Redesigning a nanobody against ribosomal protein uL23

On bacterial large ribosomal subunit protein uL23, the nanobody studied here covers a surface that runs from the acidic amino-terminal end, across a short strand and the end of a helix, to a largely hydrophobic stretch near the carboxyl terminus. The structures and outcomes that follow reflect how a computer model sees this interface, and none comes from an experiment.

Target sequence: MDLDQVIIKPVITEKSTLIRDKQNKYVFIVDKKADKISIYKAIKNMFNVSPLKINVINVGGKLKRVRYKYGFTSSFKKAVITLKKGDKIAIFEGV

Starting nanobody: DVQLVESGGGLVQPGGSLRLSCAASESISYYALLAWYRQGPGEQRELVAVIFRSGYTNYADSVKGRFTISRDNAKNMVYLLMSNLRPEDTAVYYCNRNSGGPWGQGTQVTVSS

This is the structural model for those sequences.
């Protein structure tokens, strides 16, 4: 997998901002096929930091009922990136 | 390998404006992000602005409200519109899709009275 295609976008909410401020954790939406190794390399290459821990959360599509039909919502993958004390991803510091 | 070539730098007075351009040799529509970095004299290279494939943008605090990043996928171009320029914005500006390089020659921006 091309490392440029691993990270899709940051997750910026009140909840994710709190864990960033208190626990130095950063949340991204990543490609569904990305594994921890590719996520690690992408973060290191893009932001020049070495993550201490990467937690991956697969969020499956939900079955939804629309006008007597069923369909699935989009699925996606989250990555929660824990950085060591002193490391920051600067672009998030001014959000 | 893709080549990213920066241009549009120059000498401007404080309060002035410039638009930097970054021309890509291939389609940029699939890149997860594209970013502008800058390096002042004797300083480390710093992230200035980022645009994600999703359209999400963000900026360093020092330039927020004055700089705008955009991309034109049809022309394979990334832009940095800089307004209300200050002497501390003086630097070589680089376009890249990651912080690890490779880096181009960059484009010099000099803000001086």
């Amino acid at each position: 997998m091309d490392l440029d295609q691993v990270i899709i976008k940051p997750v910026i909410t009140e909840k994710s901002t709190l864990i960033r401020d208190k626990q130095n954790k950063y949340v991204f939406i990543v490609d569904k096929k990305a594994d921890k190794i590719s996520i690690y390399k992408a973060i290191k290459n893009m932001f020049n930091v070495s993550p201490l821990k990467i937690n991956v959360i697969n969020v499956g599509g939900k079955l939804k009922r629309v006008r007597y039909k069923y369909g699935f919502t989009s699925s996606f993958k989250k990555a929660v990136i824990t950085l060591k004390k002193g490391d920051k991803i600067a672009i998030f510091e001014g959000v | 390998d893709v080549q990213l070539v920066e241009s549009g730098g120059g000498l401007v007075q404080p309060g002035g404006s410039l638009r930097l351009s970054c021309a890509a040799s291939e389609s940029i529509s699939y890149y997860a992000l594209l970013a502008w970095y800058r390096q002042g004299p004797g300083e480390q290279r710093e992230l200035v602005a980022v645009i994600f494939r999703s359209g999400y943008t963000n900026y360093a605090d020092s330039v927020k409200g004055r700089f705008t990043i955009s991309r034109d996928n049809a022309k394979n171009m990334v832009y940095l519109l800089m307004s209300n320029l200050r002497p501390e914005d003086t630097a070589v500006y680089y376009c890249n899709r990651n912080s690890g390089g490779p880096w181009g020659q960059g484009t010099q921006v000099t803000v001086s009275s």

Residues are numbered sequentially along each chain, not by an antibody scheme, and all swaps are in the nanobody. Each design is built on, and compared with, the best one so far, called the incumbent.

1. L33Y/Y56K changes the CDR1 leucine that lies against target M46 and F47, and the CDR2 tyrosine that covers target P10 and I12. Predicted affinity decreases, and the starting nanobody remains the incumbent. No reliable pose emerges, so any explanation is tentative: tyrosine may be too bulky at 33, or lysine a poor substitute for a ring at 56.

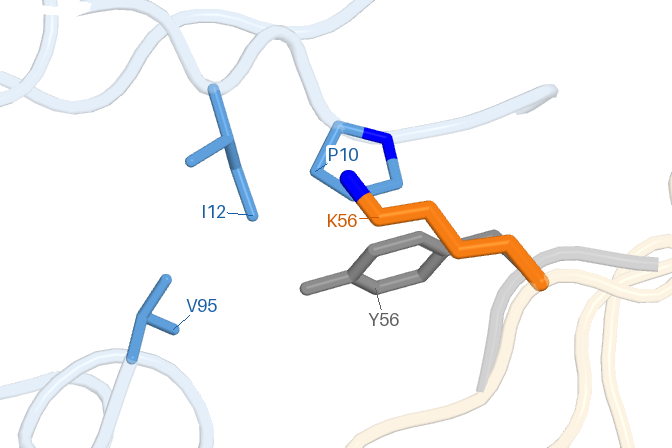
Y56K, laid onto the earlier pose near target P10, I12 and V95, with the old side chain gray, the new one orange and target residues blue. These views use one predicted model apiece and draw its polar contacts as dashes; only those that persist from model to model count as bonds in the text.

2. Y30R/Y56F replaces a CDR1 tyrosine that only grazes target D4 and Q5, and removes the hydroxyl from the ring over target P10 and I12. The design is a better predicted binder and becomes the incumbent. R30 forms salt bridges with target D2 and D4, while F56 keeps the tyrosine's contacts. Charge pairing is the likelier source of the gain, although the swaps are not tested apart.

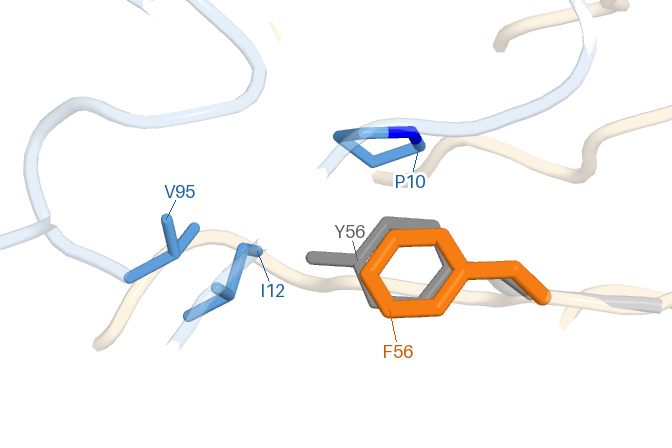
Y56F beside target P10, I12 and V95.

3. F56S/N58S shortens two CDR2 residues, the ring on target P10 and I12 and the asparagine that hydrogen-bonds to the backbone of target I91. The design is predicted to bind far more weakly and is set aside. Its placement is uncertain, but serine at 56 would plausibly leave the nonpolar patch uncovered.

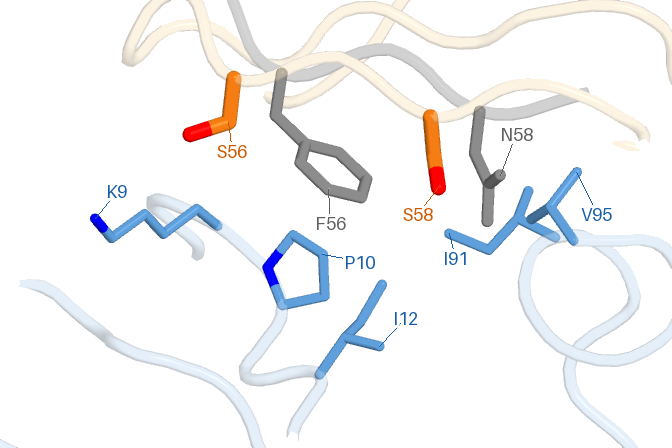
F56S and N58S near target K9, P10, I12 and I91.

4. F52Y/N98D adds a hydroxyl to the CDR2 ring that meets target K9, P10 and I91, and a negative charge to the CDR3 residue against target M46. Predicted affinity decreases sharply, so the incumbent stays. The model settles on no dependable pose. Either swap could be costly by pressing a more polar group against nonpolar surface.

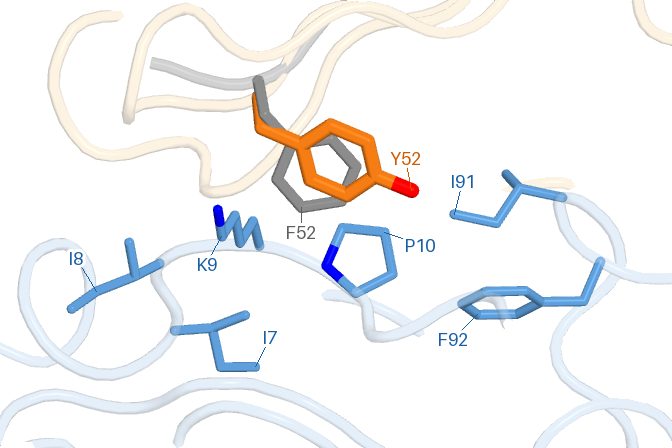
F52Y near target K9, P10 and I91.

5. L33M/G100Y alters the leucine against target M46 and F47, and a CDR3 glycine that scarcely reaches target N48. This is a much better predicted binder, and both swaps are carried forward. M33 keeps the leucine's partners and extends to target I91. Y100 lies along target N45, M46, F47 and N48 and hydrogen-bonds to the N45 backbone. Both side chains appear to fill space that was poorly used, so the credit cannot yet be divided.

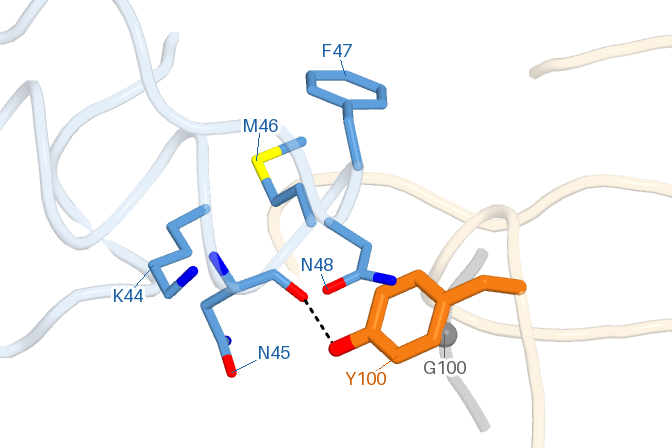
G100Y beside target N45, M46, F47 and N48.

6. In CDR1, R30S/A32Y removes the arginine paired with target D2 and D4 and enlarges the alanine that touches target D4 and M46. The result is a far poorer predicted binder and is dropped. With no trustworthy pose, lost salt bridges and crowding at 32 both remain possible causes.

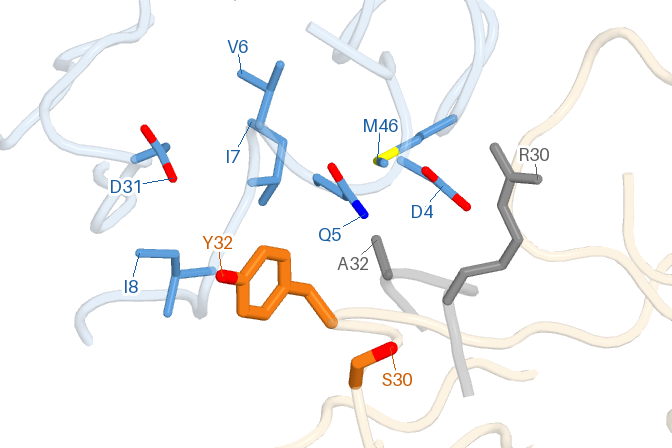
R30S and A32Y near target D4, Q5, I7 and M46.

7. Y59R/Y100K puts positive charges in place of a CDR2 tyrosine that brushes target G94 and the tyrosine spanning target N45 to N48. Predicted affinity decreases greatly, leaving the incumbent in place. R59 finds no consistent partner, and K100 touches only target N45. A flexible lysine probably cannot supply the broad face of a ring.

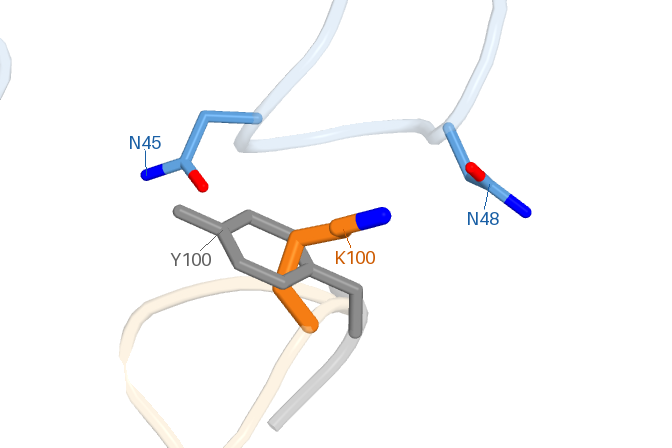
Y100K near target N45 and N48, with the old binder laid onto the new pose.

8. N58G/N98R removes the side chain bonded to the target I91 backbone and lengthens the one resting on target M46. The design is predicted to bind much more weakly and is not kept. G58 hardly reaches target I91, and R98 shifts to target N45. Nanobody A32 also leaves target M46, suggesting a disturbance that spreads beyond the swapped positions.

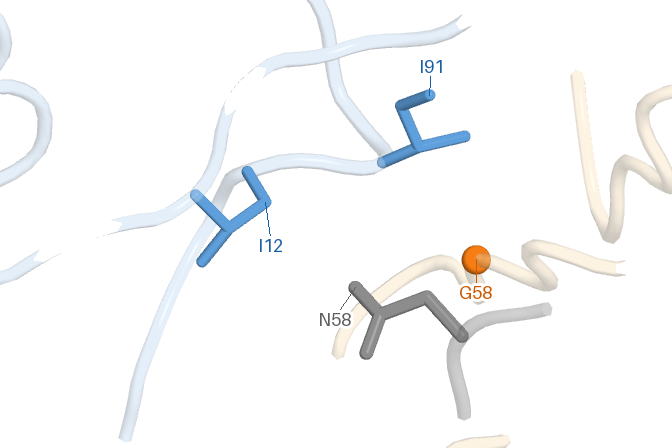
N58G near target I12 and I91.

9. S54G/F56I changes the CDR2 serine that hydrogen-bonds to the backbone of target I8, and the ring now covering target K9, P10 and I12. There is a large decrease in predicted affinity, and the incumbent holds. Neither new residue keeps a stable contact, and nanobody F52 loses target K9. Isoleucine is hydrophobic, but it may lack the reach and flat shape this strand calls for.

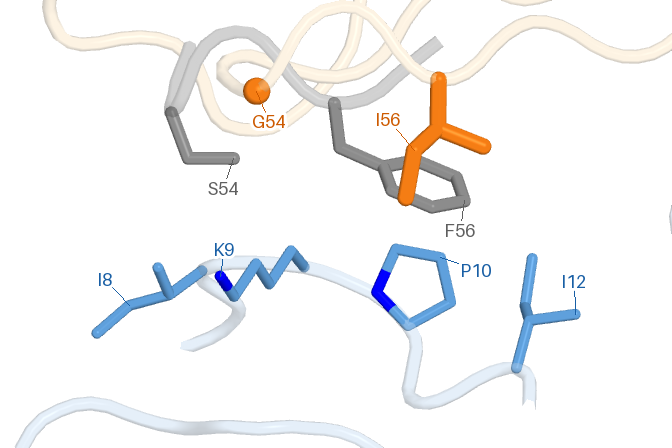
S54G and F56I near target I8, K9, P10 and I12.

10. S54P/S99I replaces the same serine at target I8, along with a CDR3 serine whose backbone bonds to that of target M46. This much poorer predicted binder is discarded. P54 touches target K9 but has no hydroxyl to offer the I8 backbone. I99 moves its backbone bond to target N45 and leans on target N48, so CDR3 seems to sit differently, perhaps less favorably.

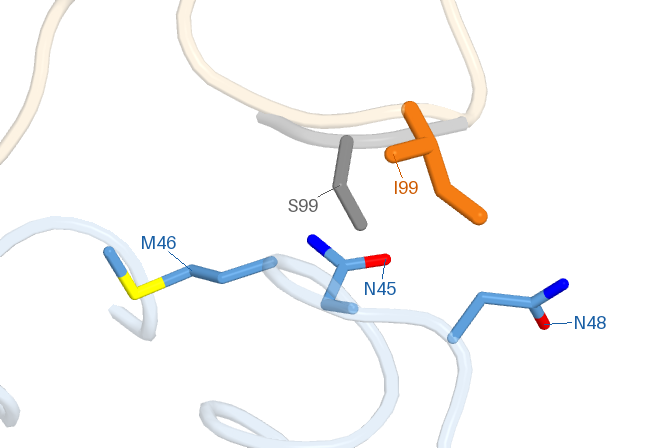
S99I near target N45, M46 and N48, with the old binder laid onto the new pose.

11. N58L/Y100G exchanges the asparagine bonded to target I91 for leucine and removes the ring along target N45 to N48. Predicted affinity decreases, and neither swap is retained. L58 makes nonpolar contact with target I91 and F92, whereas G100 only skims target N45. Whatever the leucine adds apparently fails to offset the missing ring and hydrogen bonds.

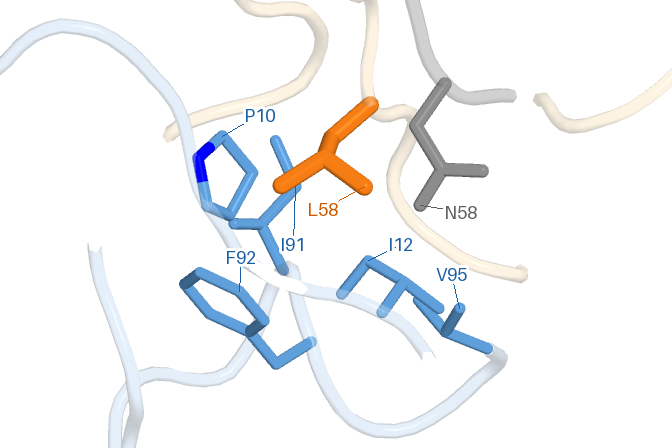
N58L beside target I12, I91 and F92.

12. Y31T/S99T places threonine at a CDR1 position that grazes target D4 and at the serine whose backbone pairs with target M46. Predicted affinity is essentially unchanged, so the incumbent stays. T31 remains peripheral, while T99 keeps the backbone bond and adds contact with target F47. The ring at 31 seems dispensable.

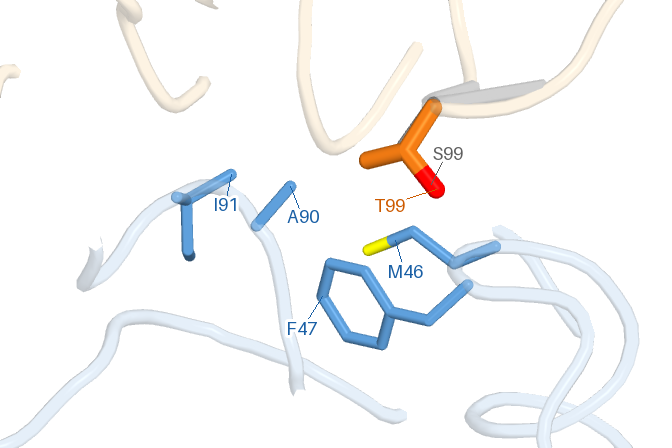
S99T beside target M46, F47 and A90.

13. Y31F/S99D varies the same two residues, one at the fringe of target D4 and one bonded to target M46. The design is predicted to bind about as tightly as the incumbent and does not replace it. F31 still makes little contact. D99 gives up the M46 bond but meets target F47 and A90 and hydrogen-bonds to the A90 backbone, possibly an even trade.

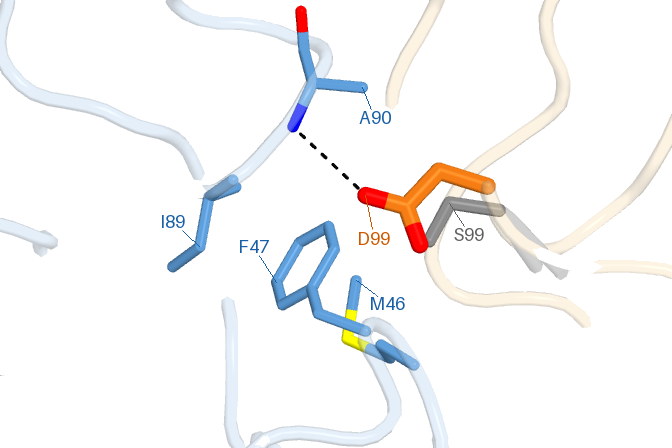
S99D beside target M46, F47 and A90.

14. A32S/Y100P adds a hydroxyl to the alanine against target D4 and M46, and puts proline in place of the tyrosine along target N45 to N48. Predicted affinity decreases steeply, and the design is dropped. S32 bonds to the backbones of target D4, V6 and I7, but P100 has almost no contact, and nanobody S54 loses its bond to target I8. New hydrogen bonds in CDR1 do not appear to compensate for these losses.

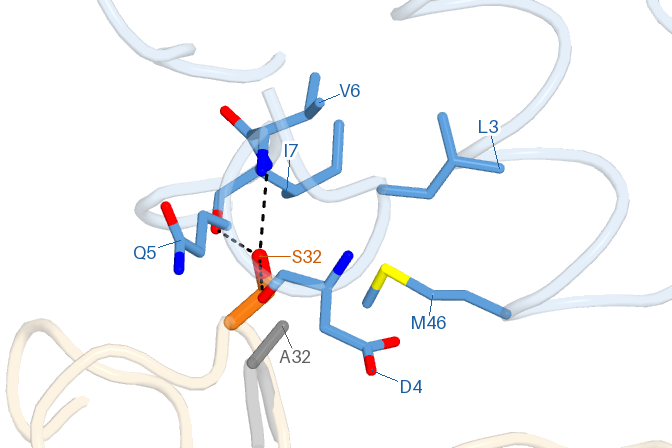
A32S beside target D4, V6, I7 and M46.

15. Y31F/Y100S changes the tyrosine that brushes target D4 and the one that lies along target N45 to N48. The design is a poorer predicted binder, and the incumbent remains. F31 stays marginal, and S100 keeps a hydrogen bond to the target N45 backbone but loses the ring's packing. Since Y31F was tolerated in design 13, the loss probably comes from position 100, where a hydrogen bond alone seems insufficient.

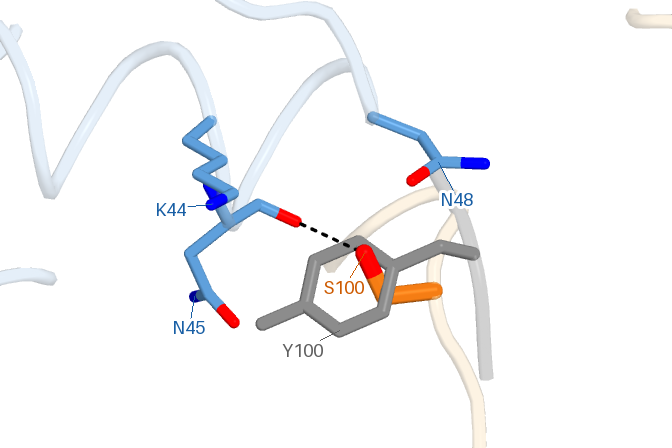
Y100S near target K44, N45 and N48, with the old binder laid onto the new pose.

16. F56L/S99D replaces the ring over target K9, P10 and I12 and the serine bonded to target M46. It is predicted to bind far more weakly and is set aside. D99 makes the same contacts as in design 13, which points to the leucine as the likely cause. L56 still touches target K9 and P10, but CDR2 seems to loosen, as nanobody V50 and N58 release target I91 and S54 releases target I8.

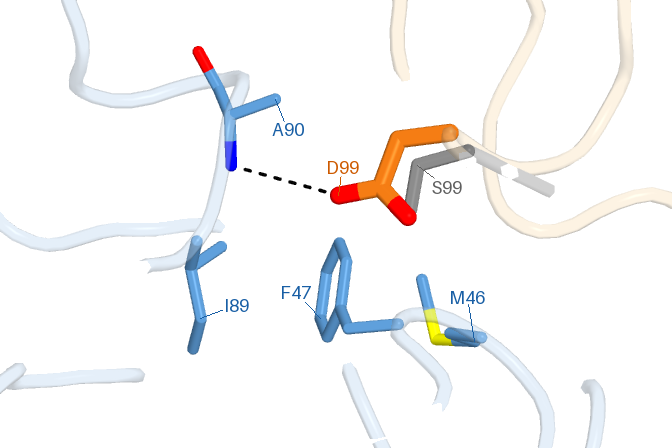
S99D near target F47, I89 and A90.

17. Y31V/Y100R exchanges the tyrosine at the edge of target D4 and the tyrosine covering target N45 to N48. A much poorer predicted binder results, so the incumbent is unchanged. V31 makes little contact. R100 reaches target N45 and N48 but misses M46, F47 and the backbone bond, suggesting that length cannot stand in for the tyrosine's fit.

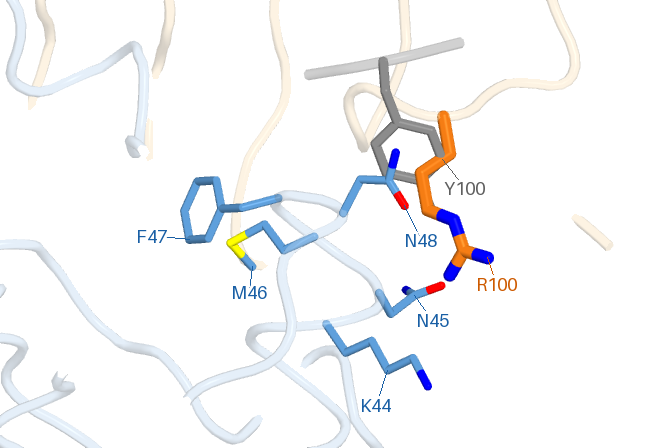
Y100R near target N45, M46, F47 and N48.

18. F56Y/S99D restores the hydroxyl on the ring over target K9, P10 and I12, and again changes the serine bonded to target M46. Predicted affinity increases, making this the new incumbent. Y56 covers target K9 and P10. D99 meets target F47 and A90 and bonds to the A90 backbone, this time while preserving the backbone bond to target M46. Holding both may explain the gain, though S99D did not help in design 13, so credit belongs to the pair. Nanobody N58 loses its bond to target I91, which therefore seems inessential.

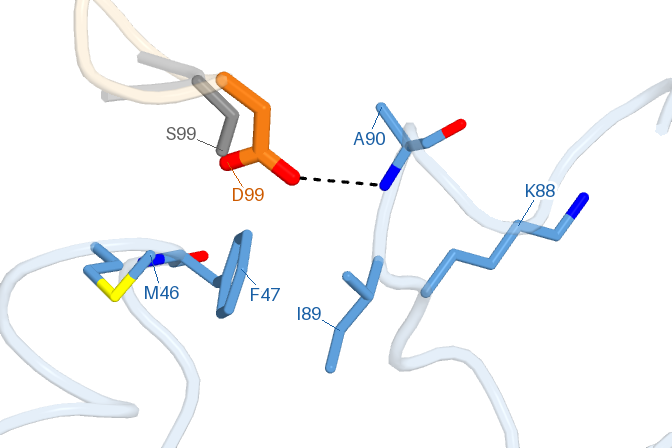
S99D beside target M46, F47, K88 and A90.

19. N58D/Y100W charges an asparagine that now only grazes target I12 and V95, and enlarges the ring along target N45 to N48. The design is predicted to bind much more weakly and is not adopted. D58 stays peripheral. W100 keeps the N45 backbone bond and touches target F47 and N48, but no longer lies against N45 or M46, while nanobody M33 loses target I91. Tryptophan may fit less well, or the charge may be unwelcome near nonpolar residues; the contacts do not settle which.

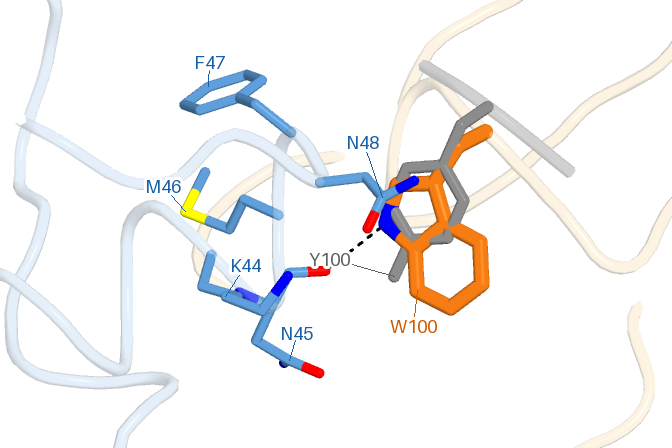
Y100W beside target N45, M46, F47 and N48.

The best overall is design 18, a far better predicted binder than the starting nanobody, with a confidently modelled interface. It carries Y30R/L33M/S99D/G100Y, and position 56 has returned to its original tyrosine.

Final nanobody: DVQLVESGGGLVQPGGSLRLSCAASESISRYAMLAWYRQGPGEQRELVAVIFRSGYTNYADSVKGRFTISRDNAKNMVYLLMSNLRPEDTAVYYCNRNDYGPWGQGTQVTVSS

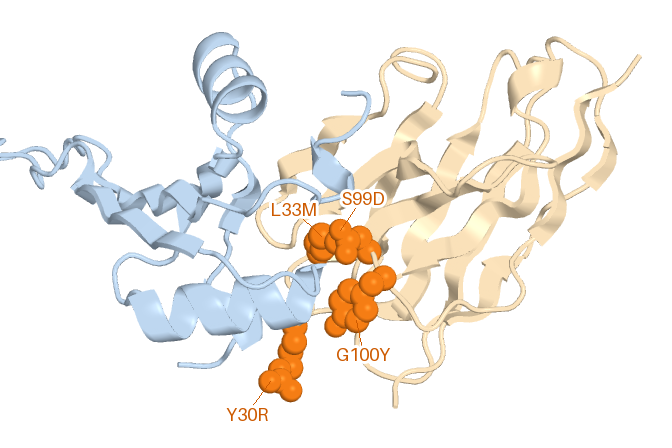
The final complex, with the target pale blue, the nanobody pale orange and side chains that differ from the start as orange spheres.

Because the swaps come in pairs, what this target wants is inferred from patterns across designs. The predictions favor nonpolar cover for target M46, F47 and I91, supplied by nanobody M33 with help from A32 and from L47, V50 and F52. Beside this patch they favor tyrosine at 100, which combines broad packing with a bond to the target N45 backbone. Position 99 tolerates serine or threonine, and the best design has aspartate there, reaching the target A90 backbone.

Along target I8 to P10, the predictions favor an aromatic ring at nanobody position 56, either phenylalanine or tyrosine, next to F52 and the hydrogen-bonding S54. At the acidic end they favor positive charge, with nanobody R30 and R97 pairing with target D2 and D4 in the final model. Position 31 contributes little and accepts some variation.

The swaps to avoid, on these predictions, are a nonaromatic residue at 56, any of the tested replacements for Y100, and loss of the S54 hydroxyl. Bulky rings at 32 or 33, added polarity at 52 and added charge at 98 are suspect on thinner evidence. Every design that replaces N58 also fares worse, although its contacts do not explain why and each partner swap could be responsible.